# Minibinder mutants against an abasic site processing protein from Halieaceae

Target sequence: MASKVLQTRPMCGRYVLTVNNRPELKTLGIEVRDRFNIAPQTEVLVLDETETPVLKPWDYSPSWADPAMHLINARSETLRQKPAFRGAKRCVFLADGWYEWHRDHRGKTPYYHHLGQELLYFAGIYNETSGCAIVTREAHDNLQFVHHRQPVLLESRAVPHWLEGHDLFASAISHQVECYPVSQAVNSPGNDGPSLIDPRQYQPTSSPTPALGESGDLFD

Starting binder: MTFEAKAKFLAYFLIKTFDFKGKSREEVREFLRQRIRERFPDAPEDEFEKVMELVSGIIREQLFGQ

Computed backbone of the complex, before any changes:
């Protein structure tokens, strides 16, 4: 049993897609509003297996599952073995970047991950009668300090091969991903706006007042 | 989303995902006609031709600076 089975939920559950600065997305007739806090159970823009942009629920829920399941992620390591994913079709999530939370003894700090201004392509799966899920992998070494999992990132030229059924789970593009901490405001899925990815809005988790051993300031 | 919007997206997507190095503008146009027809086999011919004009403009601008 892997240590990840002992963790509660798979990650990679929040991301960003901006439309106004991308001519290919502005033409789709979707809402022109940028989304800085895309959450599970909402409709999201993906490319289906024919490279066609469509909106699908971010909620992989195959109708045959008993008890019902609602998956937002699928692990690449077991993708071909799990019955839940038999017959699943491939898709690609489009994103400017994603959020992941670093947990330590003081709490959780959200980090925004991005590749500059480049569009990211997350490997995904969907079922024709349900929604879609992000395919995940173990995080690349440079991202491990935030969280041990990440989306499978596809280079743009690899996207057609993924959609055709080639397993492309390792990519050098992960080495180029940068991340930085952002405001805790992203924790509420109801918050939206460009301030969510603004590093200047980050407030470090406040330390308590200095420990009593440091209270010499008060008595000195 | 309309057929036209999806076909325009495909043009931008192909610019990023397909290697056009060494291909003439006519070769690119024929390739694009094939890809659009394959993805949208039921498109009415008049709409298909309008979209081809728009999409060819996108390709020409992005690859050849016109």

All structures and effects on binding described here were computed, and none was measured in a laboratory.

## Phe9Leu

The Phe9Leu mutant was predicted to have lower affinity than the starting design, which remained the current lead. Phe9, in the binder's first helix, had rested against target residues Glu24, Leu25, Leu28, Leu47 and Pro53. With leucine there, the binder could not be placed reliably on the target. Leucine is also hydrophobic, but it may have been too small to replace a ring on this broad, mostly nonpolar patch.

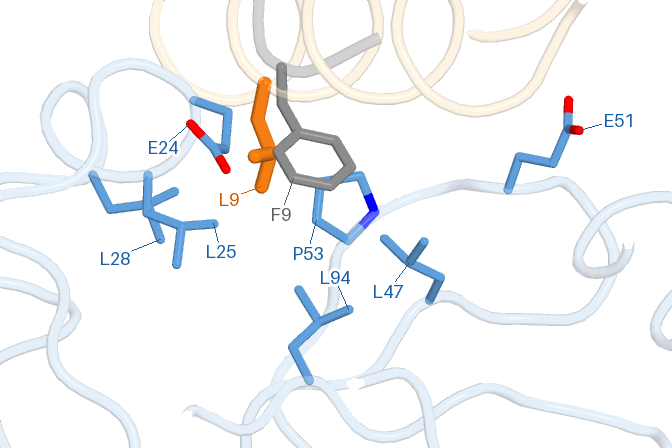
Phe9Leu near target Leu25, Leu28, Leu47 and Pro53, with the old side chain in gray, the new one in orange and target residues in blue. Here and below, any dashes link polar atoms that lie close in one sampled model; the discussion ignores those that don't recur across predictions.

## Tyr12Phe

Per the model, Tyr12Phe probably left recognition of the target intact, and the current lead was retained. Both rings lay against target Pro23 and Glu24 from the first helix. The mutation removed only a hydroxyl, which appeared to contribute little.

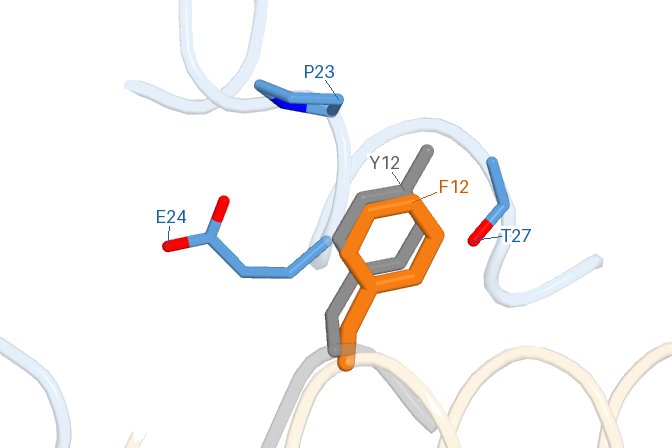
Tyr12Phe beside target Pro23, Glu24 and Thr27.

## Lys8Ala

After Lys8Ala, the binder was predicted to hold the target far more tightly, and this mutant became the current lead. Both lysine and alanine touched target Thr27 from the first helix. Alanine favors helices and may have kept that contact without the cost of accommodating a long, charged side chain.

Contacts also shifted elsewhere. The backbone of binder Met1 gained a hydrogen bond to target Glu31, and binder Lys16 exchanged its backbone hydrogen bond to target Ser156 for a hydrogen bond to Tyr121. Binder Thr17 and Asp19 stopped packing against target Pro160 and Arg157, respectively. These changes did not readily explain so large a gain.

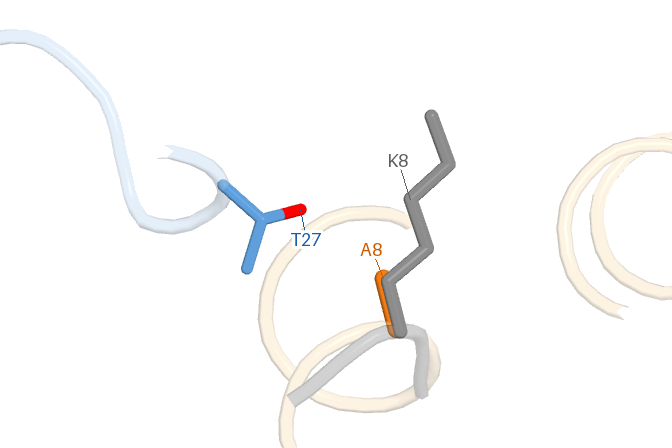
Lys8Ala next to target Thr27.

## Tyr12Phe

With Tyr12Phe added to the Ala8 design, the modelled hold on the target stayed about the same, so the current lead kept its tyrosine. Phenylalanine preserved the contacts with target Pro23 and Glu24 and also reached Thr27, without a clear benefit.

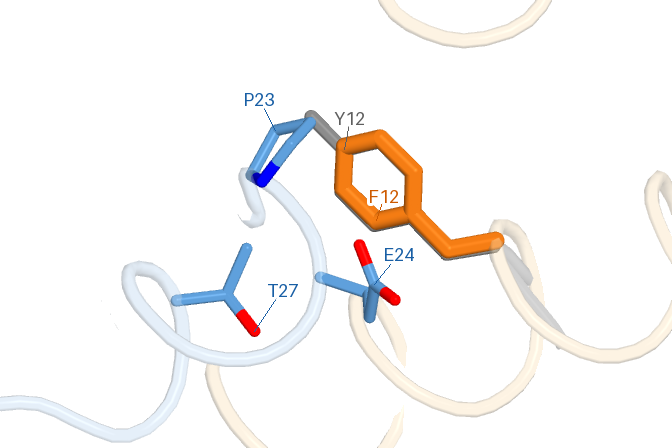
Tyr12Phe with target Pro23, Glu24 and Thr27.

## Thr17Phe

Thr17Phe was classed as affinity-enhancing in the prediction and was carried into the current lead. Threonine, at the end of the first helix, had packed only against target Ser156. Phenylalanine kept that contact and extended to Leu47, Tyr121, Val159 and Pro160. The gain plausibly came from covering a hydrophobic patch that the small, polar threonine had left underused.

Binder Met1, Leu10 and Phe13 also picked up contacts with target Leu55, Glu51 and Glu24, respectively. Meanwhile, binder Ala5 lost target Leu28, Phe9 lost Glu24 and Phe13 lost Leu47.

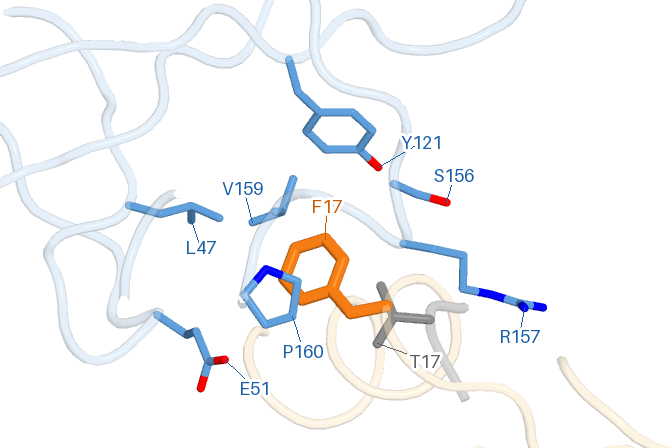
Thr17Phe among target Leu47, Tyr121, Ser156, Val159 and Pro160.

## Phe13Trp, Phe17Tyr and Arg39His

According to the model, Phe13Trp, Phe17Tyr and Arg39His together severely impaired recognition of the target, and none was kept. In the first helix, Phe13 had packed against target Glu24, Leu25, Leu119 and Tyr121. Tryptophan retained only Tyr121, met Ser156 and Val159, and hydrogen-bonded to Glu51. Tyr17 lay against target Arg157 and Pro160, having left Leu47, Tyr121, Ser156 and Val159.

In the second helix, His39 preserved arginine's hydrogen bond to the backbone of target Thr50, but lost the packing on that residue and the salt bridge to Glu51. Binder Lys16 also lost its contacts with target Glu24 and Ser156. The larger, more polar rings may have fitted the hydrophobic surface poorly, although no mutation could be blamed individually.

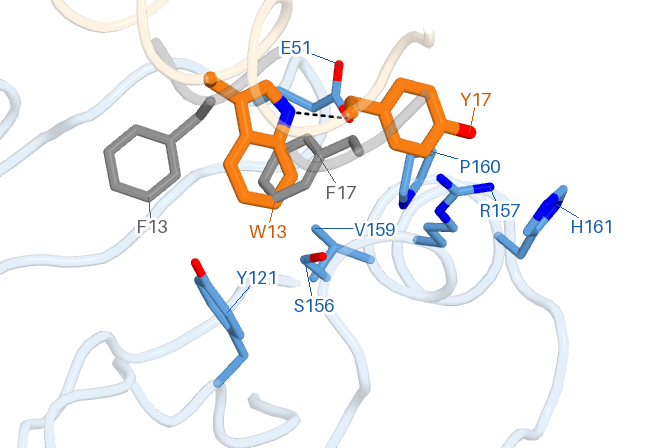
Phe13Trp and Phe17Tyr near target Glu51, Tyr121, Ser156, Arg157, Val159 and Pro160.

## Ala8Gly

After Ala8Gly, the binder was expected to hold the target more loosely than the current lead, so alanine stayed. Glycine only grazed target Thr27, and binder Met1 lost contact with target Leu55. Removing the methyl group probably cost both local packing and helix stability. Position 8 therefore seemed to need some side chain, even though lysine had suited it poorly.

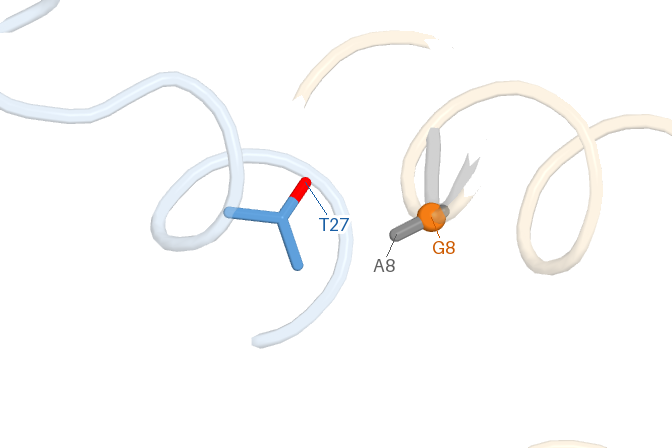
Ala8Gly beside target Thr27.

## Met1Phe, Phe18Tyr and Lys21Arg

With Met1Phe, Phe18Tyr and Lys21Arg present, the predicted hold on the target tightened, and all three entered the current lead. At the binder's N-terminus, methionine had packed against target Leu28, Pro53, Val54 and Leu55. Phenylalanine kept these and added Glu31, Val32 and Leu45, though the backbone hydrogen bond to Glu31 disappeared. Binder Ala5 regained target Leu28.

In the loop after the first helix, Tyr18 touched target Pro160 just as phenylalanine had. Lys21 had made no consistent contact, whereas Arg21 approached target Arg157, a normally unfavorable pairing of positive charges. The wider hydrophobic coverage at position 1 was the likeliest source of the gain, but the mutations were not introduced separately.

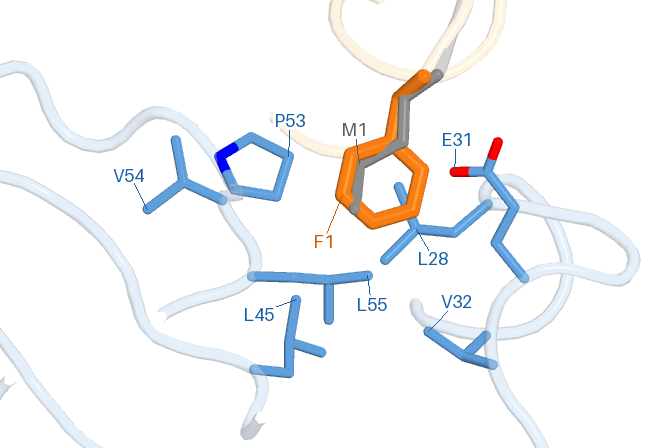
Met1Phe among target Leu28, Glu31, Val32, Leu45, Pro53, Val54 and Leu55.

## Tyr12Phe

In this background, Tyr12Phe was predicted to preserve affinity, and the current lead was unchanged. Either ring packed against target Pro23, Glu24 and Thr27, so the hydroxyl again looked dispensable. Binder Arg21 no longer sat near target Arg157, but separating those charges brought no evident gain.

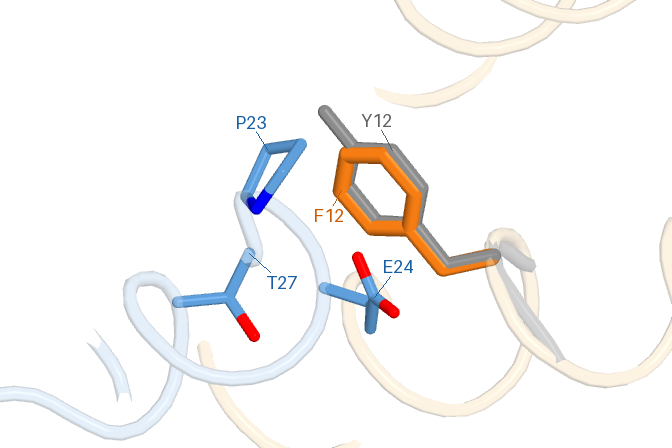
Tyr12Phe against target Pro23, Glu24 and Thr27.

## Lys6Leu

The model suggested that Lys6Leu left recognition of the target much as it was, and the mutation was not adopted. Both side chains touched target Pro53 from the first helix, so lysine's hydrocarbon stem may already have supplied what leucine offered. Contact with target Glu51 passed from binder Leu10 to Leu14, while binder Phe1 lost target Val54 and Ala5 lost Leu28.

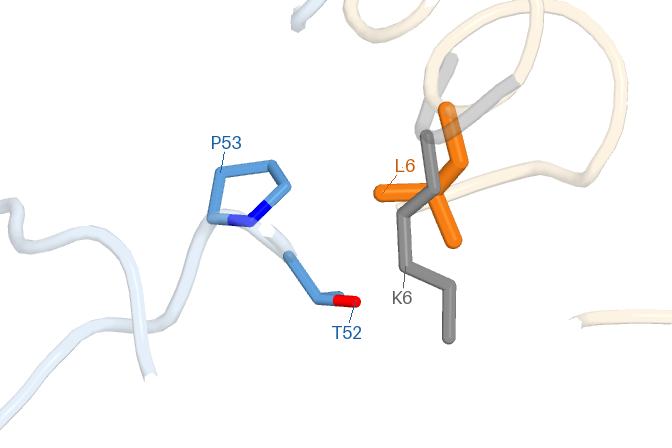
Lys6Leu near target Thr52 and Pro53.

## Lys16Arg

After Lys16Arg, the binder was computed to hold the target about as tightly as the current lead, which kept lysine. Near the end of the first helix, either residue packed against target Glu24, formed a salt bridge with it and made a backbone hydrogen bond to target Ser156. Both offer a long, positively charged side chain, which probably made them interchangeable.

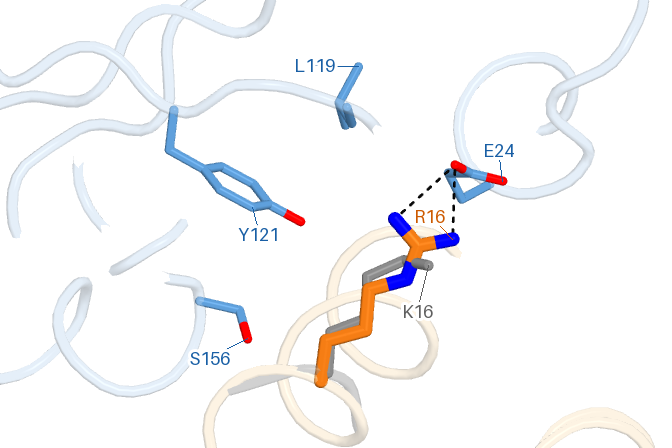
Lys16Arg with target Glu24, Leu119, Tyr121 and Ser156.

## Phe1Thr

With Phe1Thr in place, the predicted hold on the target loosened, so the current lead kept phenylalanine. Threonine made no lasting contact with the target surface that the ring had covered, including Leu28, Val32, Leu45 and Leu55. Binder Ala5 gained a backbone hydrogen bond to target Thr27 but lost Leu28, while binder Lys6 and Phe13 lost target Pro53 and Leu94, respectively. A large nonpolar side chain appeared to anchor this end of the binder, and threonine was probably too short and polar to do so.

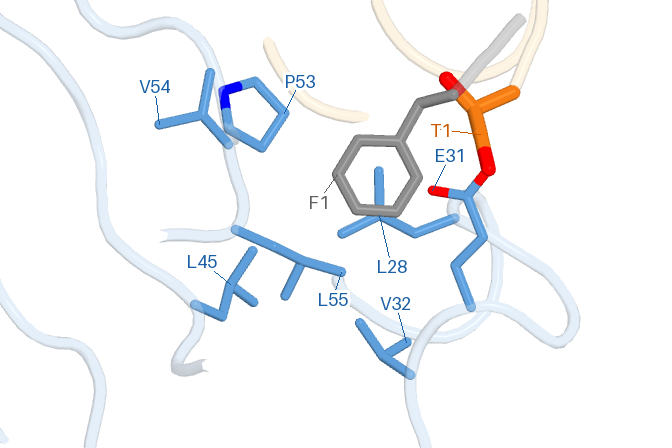
Phe1Thr near target Leu28, Val32, Leu45, Pro53 and Leu55.

## Ala5Lys, Phe17Tyr and Arg39Leu

The mutant combining Ala5Lys, Phe17Tyr and Arg39Leu had sharply lower predicted affinity and was discarded. Lys5, in the first helix, kept alanine's contact with target Leu28 and added a hydrogen bond to its backbone. Tyr17 retained target Tyr121 and Ser156 but lost the hydrophobic Leu47, Val159 and Pro160. Leu39 still touched target Thr50, without arginine's hydrogen bond or its salt bridge to Glu51.

Binder Phe13 also lost target Glu24 and Leu25. Tyrosine at 17 had again accompanied a large drop, perhaps because its hydroxyl was hard to accommodate, but the other mutations could have contributed.

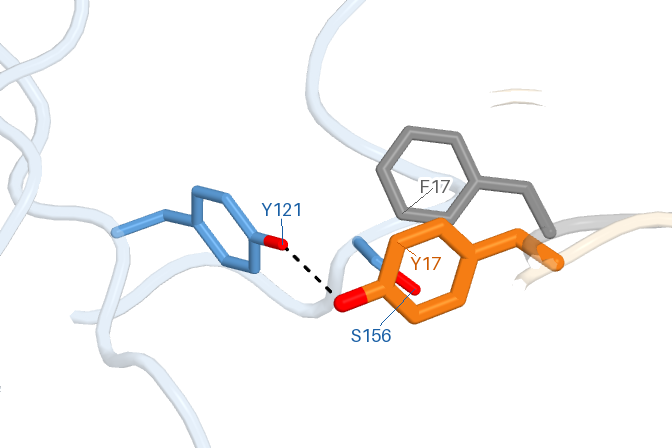
Phe17Tyr near target Tyr121 and Ser156, with the old binder laid onto the new pose.

## Phe17Trp, Arg35Leu and Arg39Met

Per the model, Phe17Trp, Arg35Leu and Arg39Met together greatly weakened recognition of the target, and the current lead stood. No dependable binding pose emerged, so the new contacts were unknown. Tryptophan may have been too bulky for the site Phe17 had occupied between target Leu47, Tyr121 and Val159. The other mutations removed both arginines that had paired with target Glu51 from the second helix. These possible causes could not be separated.

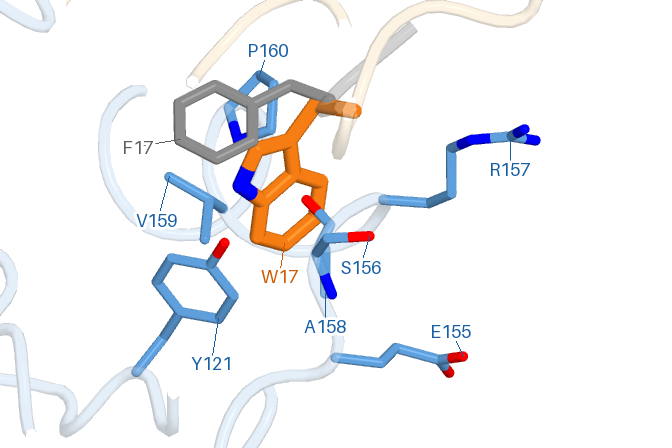
Phe17Trp near target Tyr121, Ser156, Val159 and Pro160, with the mutant laid onto the earlier design's pose.

## Ala8Val

After Ala8Val, the binder was expected to grip the target about as firmly as the current lead, and alanine was retained. Valine also packed against target Thr27, although binder Tyr12 lost its contact with that residue. Alongside the lysine and glycine results, this suggested that a compact nonpolar side chain suited position 8.

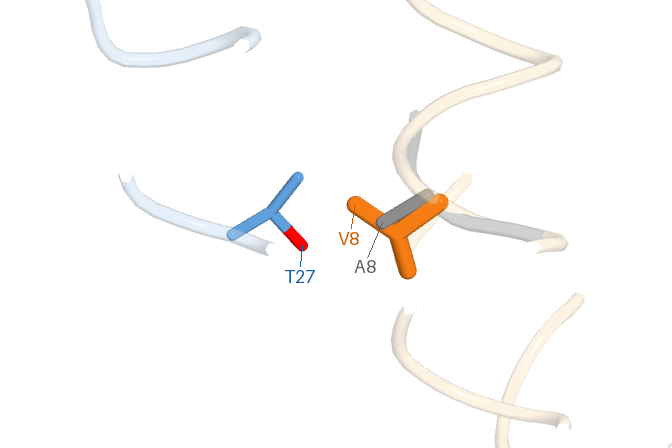
Ala8Val against target Thr27.

## Arg39Thr

With Arg39Thr present, the predicted hold on the target was essentially steady, and the current lead kept arginine. Threonine only brushed target Thr50 and Thr52, giving up the hydrogen bond to the Thr50 backbone and the salt bridge to Glu51. Binder Phe40 gained a contact with target Thr52.

Arg39 thus appeared dispensable, perhaps because Arg35 remained available to Glu51. This pointed toward position 17, also changed in every sharply weaker triple mutant, as a cause of those predicted losses, though it did not prove it.

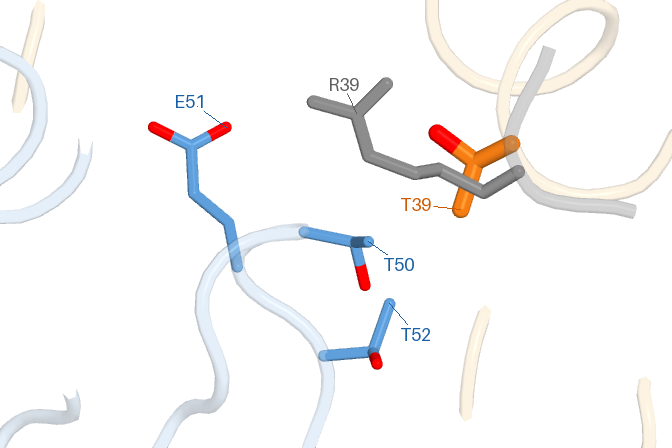
Arg39Thr beside target Thr50, Glu51 and Thr52.

## The best design

The best design carried Met1Phe, Lys8Ala, Thr17Phe, Phe18Tyr and Lys21Arg. It was predicted to bind far better than the starting design, with a confidently modelled interface.

Final binder: FTFEAKAAFLAYFLIKFYDFRGKSREEVREFLRQRIRERFPDAPEDEFEKVMELVSGIIREQLFGQ

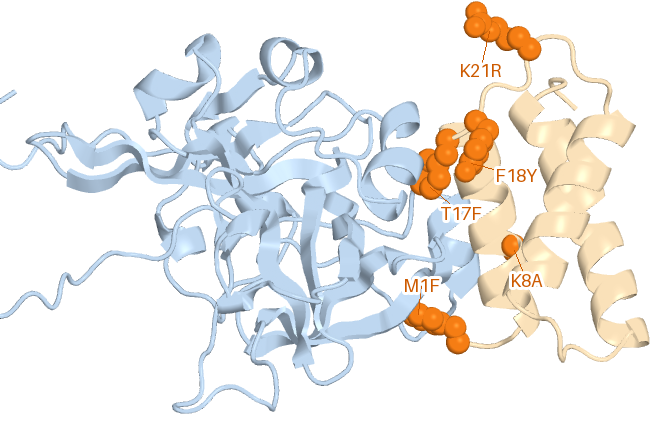
The whole final complex, with the target in pale blue, the binder in pale orange and side chains that differ from the start as orange spheres.

## What the target wanted from a binder

The predictions favored a row of phenylalanines along the binder's N-terminus and first helix. Phe1 covered the target patch around Leu28, Val32, Leu45 and Leu55, and Phe9 met Leu25, Leu28, Leu47, Pro53 and Leu94. Phe13 lay against Leu25, Leu94, Leu119 and Tyr121, while Phe17 covered Leu47, Tyr121, Val159 and Pro160. Binder position 8, facing target Thr27, did best with alanine or valine.

Other binder positions were more permissive, accepting lysine or leucine at 6, tyrosine or phenylalanine at 12, and lysine or arginine at 16, opposite target Glu24. Arg35 and Arg39 paired with target Glu51, but Arg39 could give way to threonine, and Arg35 was never changed alone.

The predictions argued against threonine at 1 or 17, leucine at 9, and lysine or glycine at 8. Tryptophan at 13, tyrosine or tryptophan at 17, and removal of both Arg35 and Arg39 also looked risky, although they were tested only alongside other mutations.